# Fitting a nanobody to an acidic helix and its neighboring strand

A surface that mixes carboxylates with exposed aromatic rings asks two things of a binder. The rings offer something to bury, but covering them also takes water away from the nearby acids, which then need new polar partners. The target here, a DNA polymerase beta domain protein region from Bacteroidota, poses that problem along a helix and an adjacent strand.

Target sequence: MTRQAFIQAVKQVIQQIDPQAEVWLFGSQARGDARPDSDWDFLMLTDMPVDRRFKYAVWDRLNDLELDAERVISTRIHNKTQWHQLAVTDLYQTVQQEGKRL

Starting nanobody: QVQLVESGGGVVQPGRSLRLSCAASGFTISDYTMGWYRQAPGKQRELVAYIGIFGNYARYADSVKGRFTISRDNSKNTMYLQMNSLKPEDTAVYYCARWGVLGGIFIYWGQGTQVTVSS

Modelled complex:
Amino acid sequence: MTRQAFIQAVKQVIQQIDPQAEVWLFGSQARGDARPDSDWDFLMLTDMPVDRRFKYAVWDRLNDLELDAERVISTRIHNKTQWHQLAVTDLYQTVQQEGKRL
Amino acid sequence: QVQLVESGGGVVQPGRSLRLSCAASGFTISDYTMGWYRQAPGKQRELVAYIGIFGNYARYADSVKGRFTISRDNSKNTMYLQMNSLKPEDTAVYYCARWGVLGGIFIYWGQGTQVTVSS
């Protein structure tokens, strides 16, 4: 599976759960300095309530994709409104500096 | 402190079986999606099997379906991978993994156990 096909597959899995979700790529795969064993870091921003059950439902769907992709997927999940309240966090600043909206 | 310790690897002939164990400490395994990854020489790490927390279902890579079984024993806080009908292509370091954020880390990894399938 090519890089571009993989990124689109991840986006499609997330947007099957919430068609209005924002999907961002960040971390070493966005910077271009990934090592062969580097995770693929994604951010999902959603208007849906984000609780433990929702997060594990999303992660389970992404694990199904991971079974075929020979890649490690790491996905952070936040509510869109609450995301702006995290502006002082390292994650928020990292996504702002290097994130790519898909 | 989260620790994952794999054991049960070894050298076996094709067609034989091994059972890997992943002893967990610092968390309760029934609260997290858990899985097994493997990494063969010169290849990227790949997810082999996982077991979820809701519905408690198990899923497998196509390359191991029907041969491998993931399970967990919550009373021992231990996850297992039963590997039957082993092939040379299964030769790899096997890692157990836990999903979910703790201390900024999304996936916790064990140190790995070597499985070698050769005649």

The target's helix carries the aromatic Y56 and W59 among the acidic D60, D64, E66 and D68, while the strand runs from V72 to R76. The nanobody meets them with its framework and its three CDR loops.

Every structure and outcome here is computed, and none has been tested at the bench. Each trial mutates the template, meaning the best design so far, and is judged against it.

## CDR3 at the strand

Trial 1 makes G104Q in CDR3, and the result is a large predicted loss. The binder's G104 only grazes target R76, and with glutamine the complex can no longer be modelled with confidence. So slight a contact explains little, though the loop may need the small size or backbone freedom of glycine.

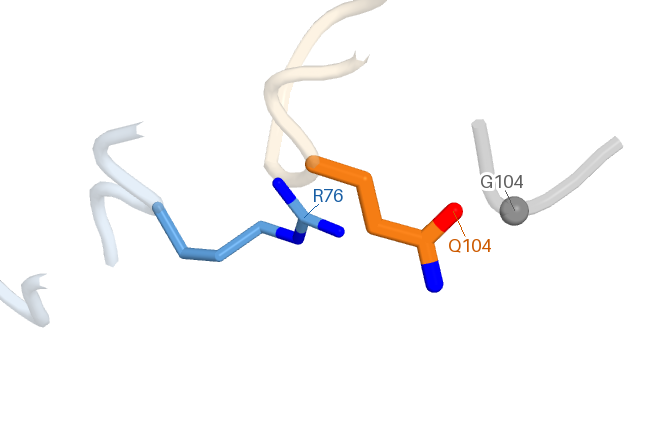
G104Q laid onto the template's pose near target R76, with the old side chain in gray, the new one in orange and the target in blue. These views use one predicted model apiece and draw its polar contacts as dashes; some don't hold up in repeat predictions, and the text doesn't count them.

Trial 2, F106Q in the same loop, is far inferior by the score. The phenylalanine rests against target W59 and S74, bridging helix and strand, whereas the mutant has no reliable placement. A long, flexible amide may be a poor match for that junction.

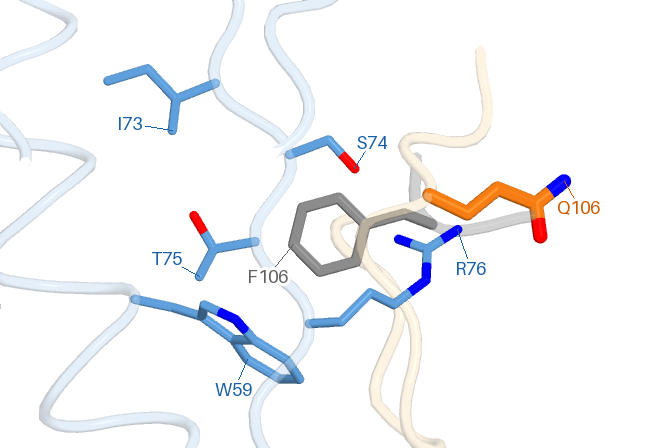
F106Q laid onto the template's pose, with target W59, I73, S74, T75 and R76.

## The loops along the helix

Trial 3 changes all three loops with M34P+F54V+G104Q and brings a large predicted loss. In the template, binder M34 has no steady target contact, F54 lies against target R53 and Y56, and G104 skims target R76. The mutant's position is uncertain. Proline could distort CDR1 and valine offers less surface than a ring, but G104Q is damaging alone, so neither can be singled out.

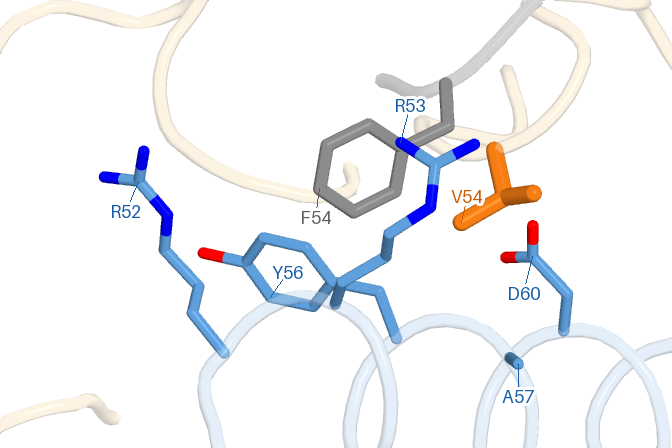
F54V beside target R52, R53, Y56, A57 and D60.

With I53G in CDR2, trial 4 is also far inferior by the score. Isoleucine presses against the ring of target Y56, and without it no dependable pose emerges. Glycine removes that nonpolar surface and loosens the backbone, either of which could matter.

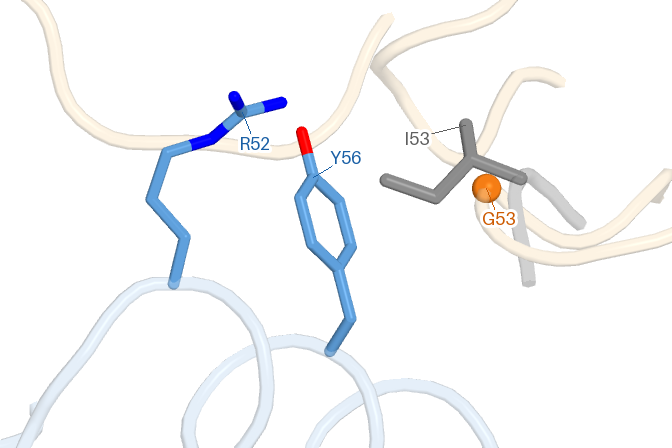
I53G beside target R52 and Y56.

Trial 5 swaps one CDR3 aromatic for another, W99F, at a large predicted loss. Tryptophan both leans on target N63 and hydrogen-bonds to it, while the phenylalanine variant cannot be placed with confidence. The smaller ring has no NH, which suggests that the indole's size, its donor or both are needed. The starting design is still the template.

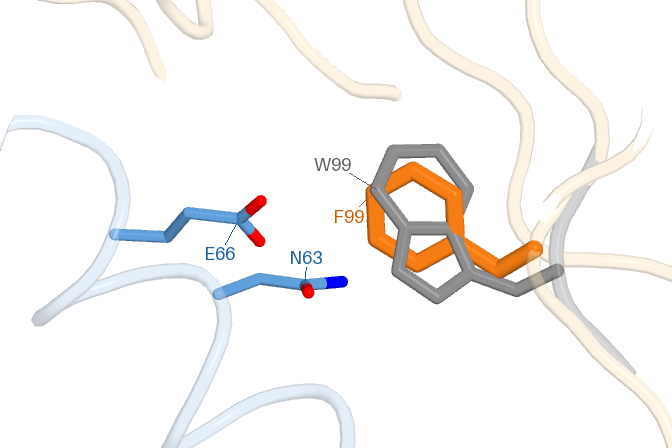
W99F laid onto the template's pose, with target N63 and E66.

Trial 6 combines I53F+Y57R+I107R across CDR2 and CDR3 for a large predicted gain. The binder's F53 keeps the contact with target Y56, now ring against ring. Its R57 only brushes target D60, where tyrosine made a hydrogen bond. In CDR3, I107 hardly reached target V72 and I73, but R107 forms a salt bridge with target E66 and a hydrogen bond to the backbone of I73.

Arginine's reach and charge plausibly suit a spot with both an acid and a strand backbone within range. Position 107 shows the clearest new contacts, but the credit belongs to the three mutations together. All are carried into the new template.

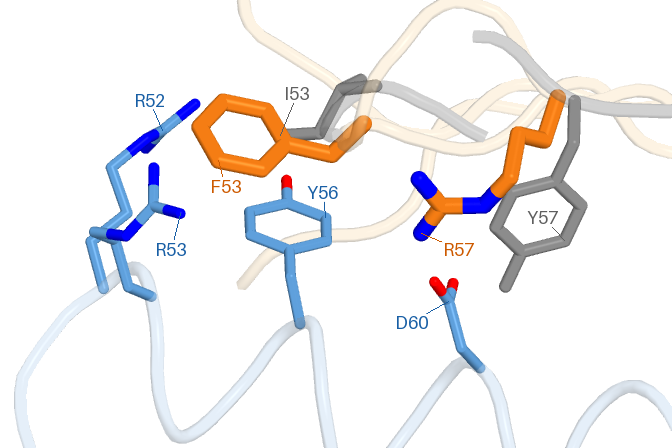
I53F+Y57R with target R52, R53, Y56 and D60.

In trial 7, S30R in CDR1 leaves the score essentially level. Neither serine nor arginine holds a steady contact with the target, so added positive charge seems to do little without a partner in reach. The template keeps S30.

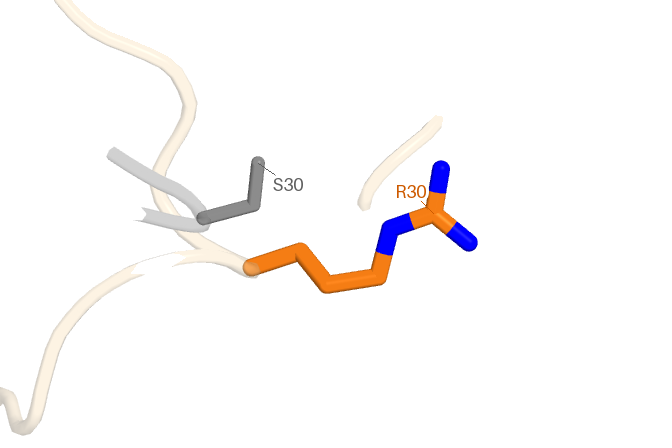
S30R, with no target residue close enough to be drawn.

## The helix face, from rings to acids

Trial 8, Y50H+F54V+F106Y, proves far inferior by the score. In the template's CDR2, Y50 hydrogen-bonds to target D64 and the backbone of D60 while lying against N63 and L67. Binder F54 covers target R53, Y56 and A57, and binder F106 covers target W59 and S74 through R76. The mutant has no trustworthy pose, and with three patches altered at once the cause cannot be assigned.

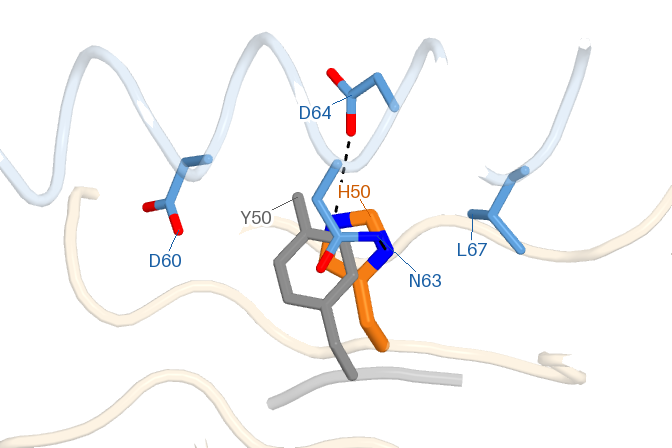
Y50H among target D60, N63, D64 and L67.

A large predicted loss follows R59Y in trial 9. This CDR2 arginine forms a salt bridge with target D64, and the tyrosine variant cannot be positioned reliably. The charge is gone, but the trouble may instead lie in fitting a rigid ring where a flexible chain used to sit.

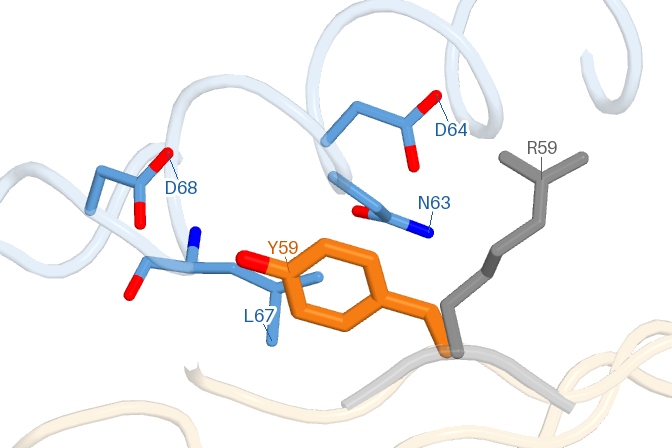
R59Y laid onto the template's pose, with target N63, D64, L67 and D68.

Trial 10 tries W99S, which is far inferior by the score. In this template, binder W99 nestles against target W59 and N63, hydrogen-bonds to N63 and makes a backbone hydrogen bond to target Y56. Serine leaves the pose unresolved. Since neither a plain ring nor a small polar group substitutes, the position probably needs the whole indole.

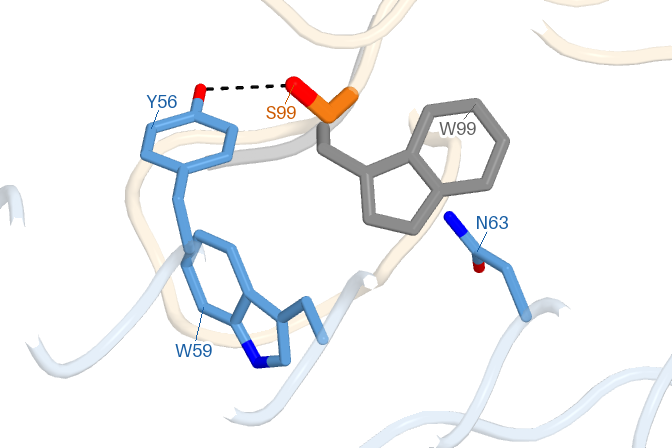
W99S with target Y56, W59 and N63.

Trial 11 makes F53Y+F54H+R107N, with a large predicted loss. The two binder phenylalanines share target Y56, and binder R107 links target E66 to the backbone of I73. No convincing arrangement is found for the mutant. More polar rings may suit the Y56 patch less well, and asparagine lacks arginine's length and charge, but these effects are not separated.

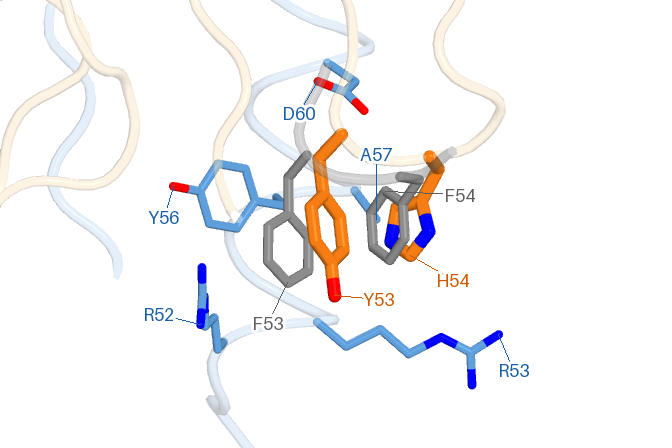
F53Y+F54H with target R52, R53, Y56, A57 and D60.

Trial 12 introduces T33V in CDR1 and comes out far inferior by the score. Threonine sits against target Y56, and although valine is nearly the same shape, its variant has no reliable pose. Packing alone does not explain this. The hydroxyl may matter near target D60: T33 hydrogen-bonds to that acid in the starting design, though the bond is not seen in the current template.

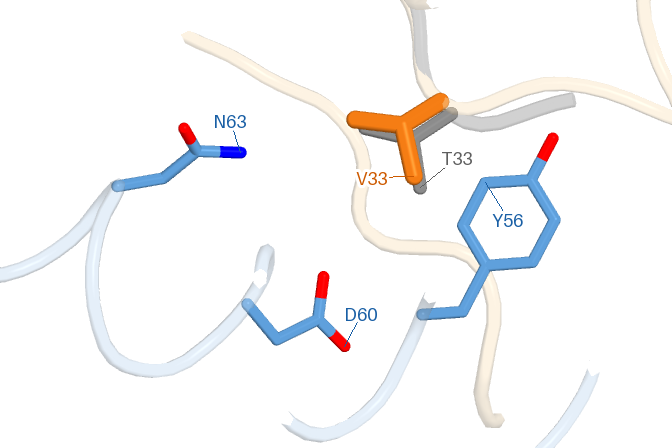
T33V near target Y56, D60 and N63.

R59Q, in trial 13, is about even with the template. The salt bridge to target D64 gives way to glancing contact with D64 and L67. That bridge therefore looks dispensable, and the loss with tyrosine more likely reflects shape or bulk than missing charge. The template retains R59.

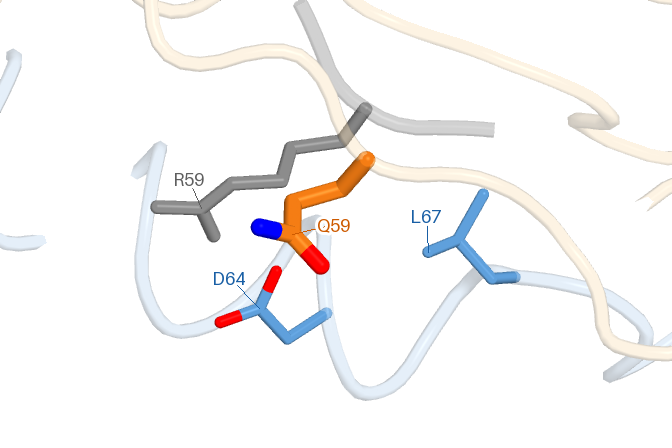
R59Q beside target D64 and L67.

Trial 14 makes Y50Q and incurs a large predicted loss. Glutamine hydrogen-bonds to target N63 but gives up tyrosine's packing and its bonds to target D60 and D64, and the whole nanobody shifts. Binder F53 now meets target R53, binder R59 pairs with target D60, and binder W99 rests on target Y56. Meanwhile, framework Y37 loses its hold on target E66 and V72. The new contacts evidently do not compensate, which suggests that Y50 helps set how the nanobody sits on the helix.

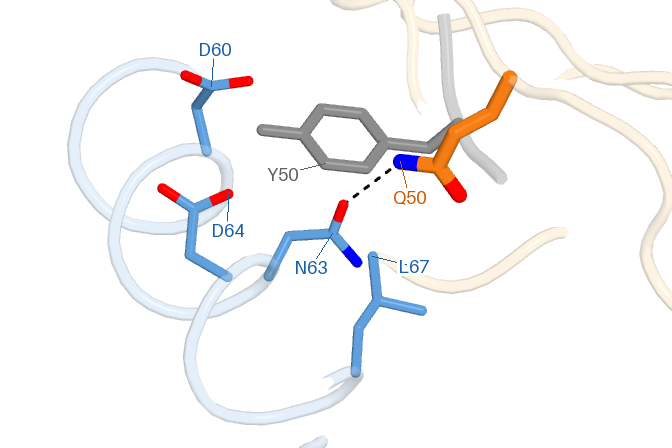
Y50Q among target D60, N63, D64 and L67.

## Where helix meets strand

Trial 15, F106T, is superior by the score. The ring's broad contact with target W59, S74, T75 and R76 is exchanged for a hydrogen bond to S74. In the framework, Q44 gains a hydrogen bond to the backbone of target S38, while W109 comes away from target V72.

A ring is thus not required here, yet polarity alone seems insufficient, given the loss with glutamine on the earlier template. Threonine's short, branched side chain may hold its hydroxyl at a better distance from the strand. T106 joins the template.

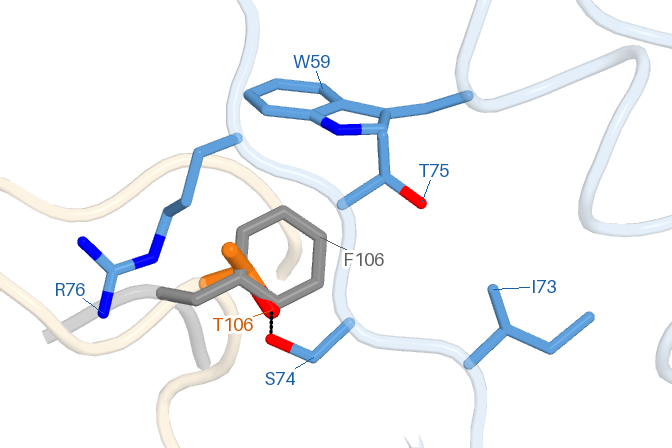
F106T with target W59, I73, S74, T75 and R76.

## Around the target's D60

Trial 16 applies D31S+T33A+F53T, and the outcome is a predicted loss. Binder S31 preserves the backbone hydrogen bond to target R52, and both A33 and T53 still touch target Y56. However, positions 33 and 53 each lose a hydrogen bond to target D60. Elsewhere, binder V101 picks up target R52, but F54 loses target A57 and Q44 loses target D37 and S38. Leaving D60 with fewer partners is a plausible cost, though no single mutation can be blamed.

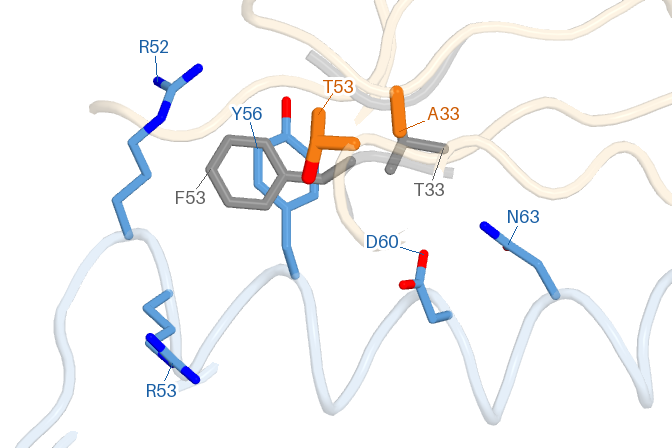
T33A+F53T with target R52, R53, Y56, D60 and N63.

Y50K makes trial 17 far inferior by the score. Lysine keeps the hydrogen bond to the backbone of target D60 and the contact with N63, and it forms salt bridges with D60 and D64. It gives up the packing against target L67, and binder Q44 loses its bond to target S38. The likely lesson is that salt bridges need not repay the cost of burying a charge and removing a well-fitted ring.

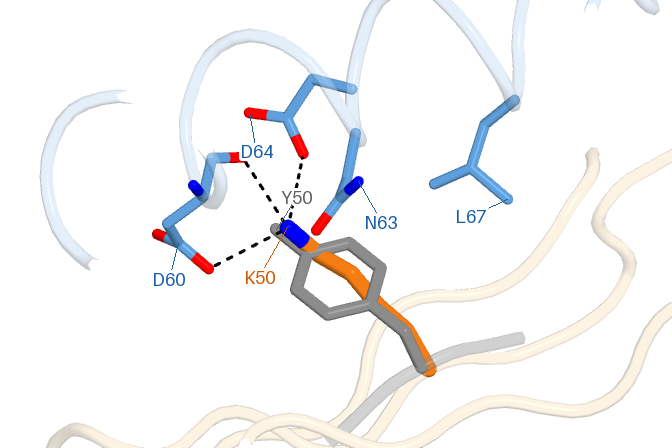
Y50K among target D60, N63, D64 and L67.

Trial 18 puts G52N into CDR2, with no appreciable predicted change. Glycine scarcely reaches target D60, whereas asparagine lies against it and forms a hydrogen bond. At the same time, binder T33 loses its own bond to D60, and Q44 its bond to target S38. One partner for the acid appears to replace another, and the template keeps G52.

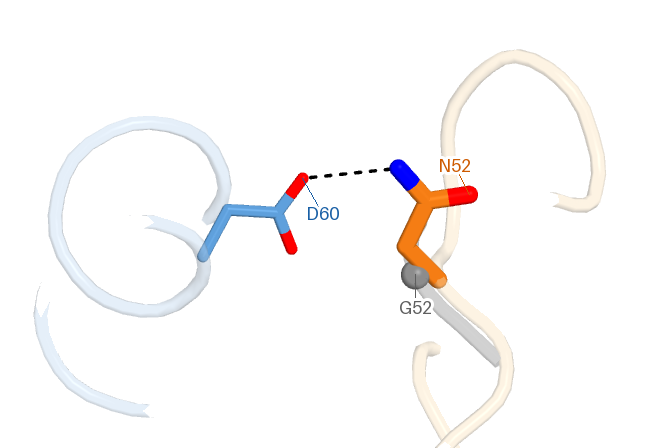
G52N beside target D60.

## The whole interface

The best design overall is the template from trial 15, carrying I53F+Y57R+F106T+I107R. It is far superior to the start by the score, and its interface is predicted with confidence.

Final sequence: QVQLVESGGGVVQPGRSLRLSCAASGFTISDYTMGWYRQAPGKQRELVAYIGFFGNRARYADSVKGRFTISRDNSKNTMYLQMNSLKPEDTAVYYCARWGVLGGITRYWGQGTQVTVSS

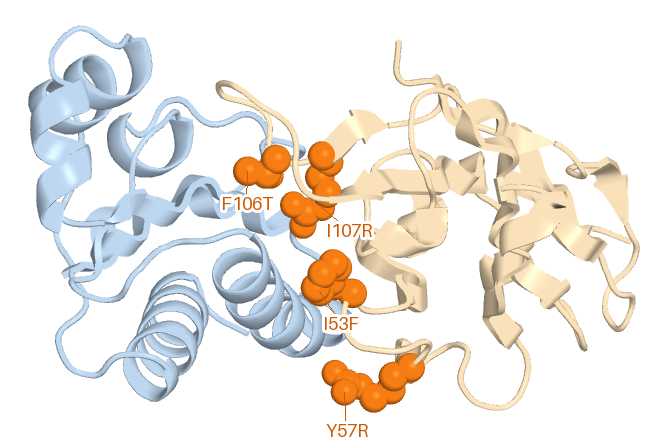
The final complex, with the target in pale blue, the binder in pale orange and the side chains of I53F+Y57R+F106T+I107R as orange spheres.

Along the helix, the predictions favor aromatic side chains that can also form hydrogen bonds. Binder Y50 serves target D60, N63, D64 and L67, and binder W99 serves target W59 and N63. Around target Y56, they favor nonpolar bulk at binder position 53 and threonine at 33, whose hydroxyl can reach target D60. Binder F54 also covers this patch, although it is only ever changed alongside other residues. Framework Y37 and L47 meet the helix near target E66 but remain untested.

At the strand, the favored binder has glycine at 104 and a compact threonine at 106. It also has arginine at 107, linking target E66 to the backbone of I73, though the evidence for it comes from combined mutations.

The predictions argue against replacing the binder's Y50 or W99, removing the side chain at 53 or the hydroxyl at 33, and placing glutamine at 104 or 106. Position 59 accepts flexible arginine or glutamine but fares poorly with tyrosine. Positive charge is no general remedy for this acidic site, since it does nothing at binder position 30 and brings a large predicted loss at 50. The favored designs supply polar partners for the acids while keeping the helix's nonpolar surface covered.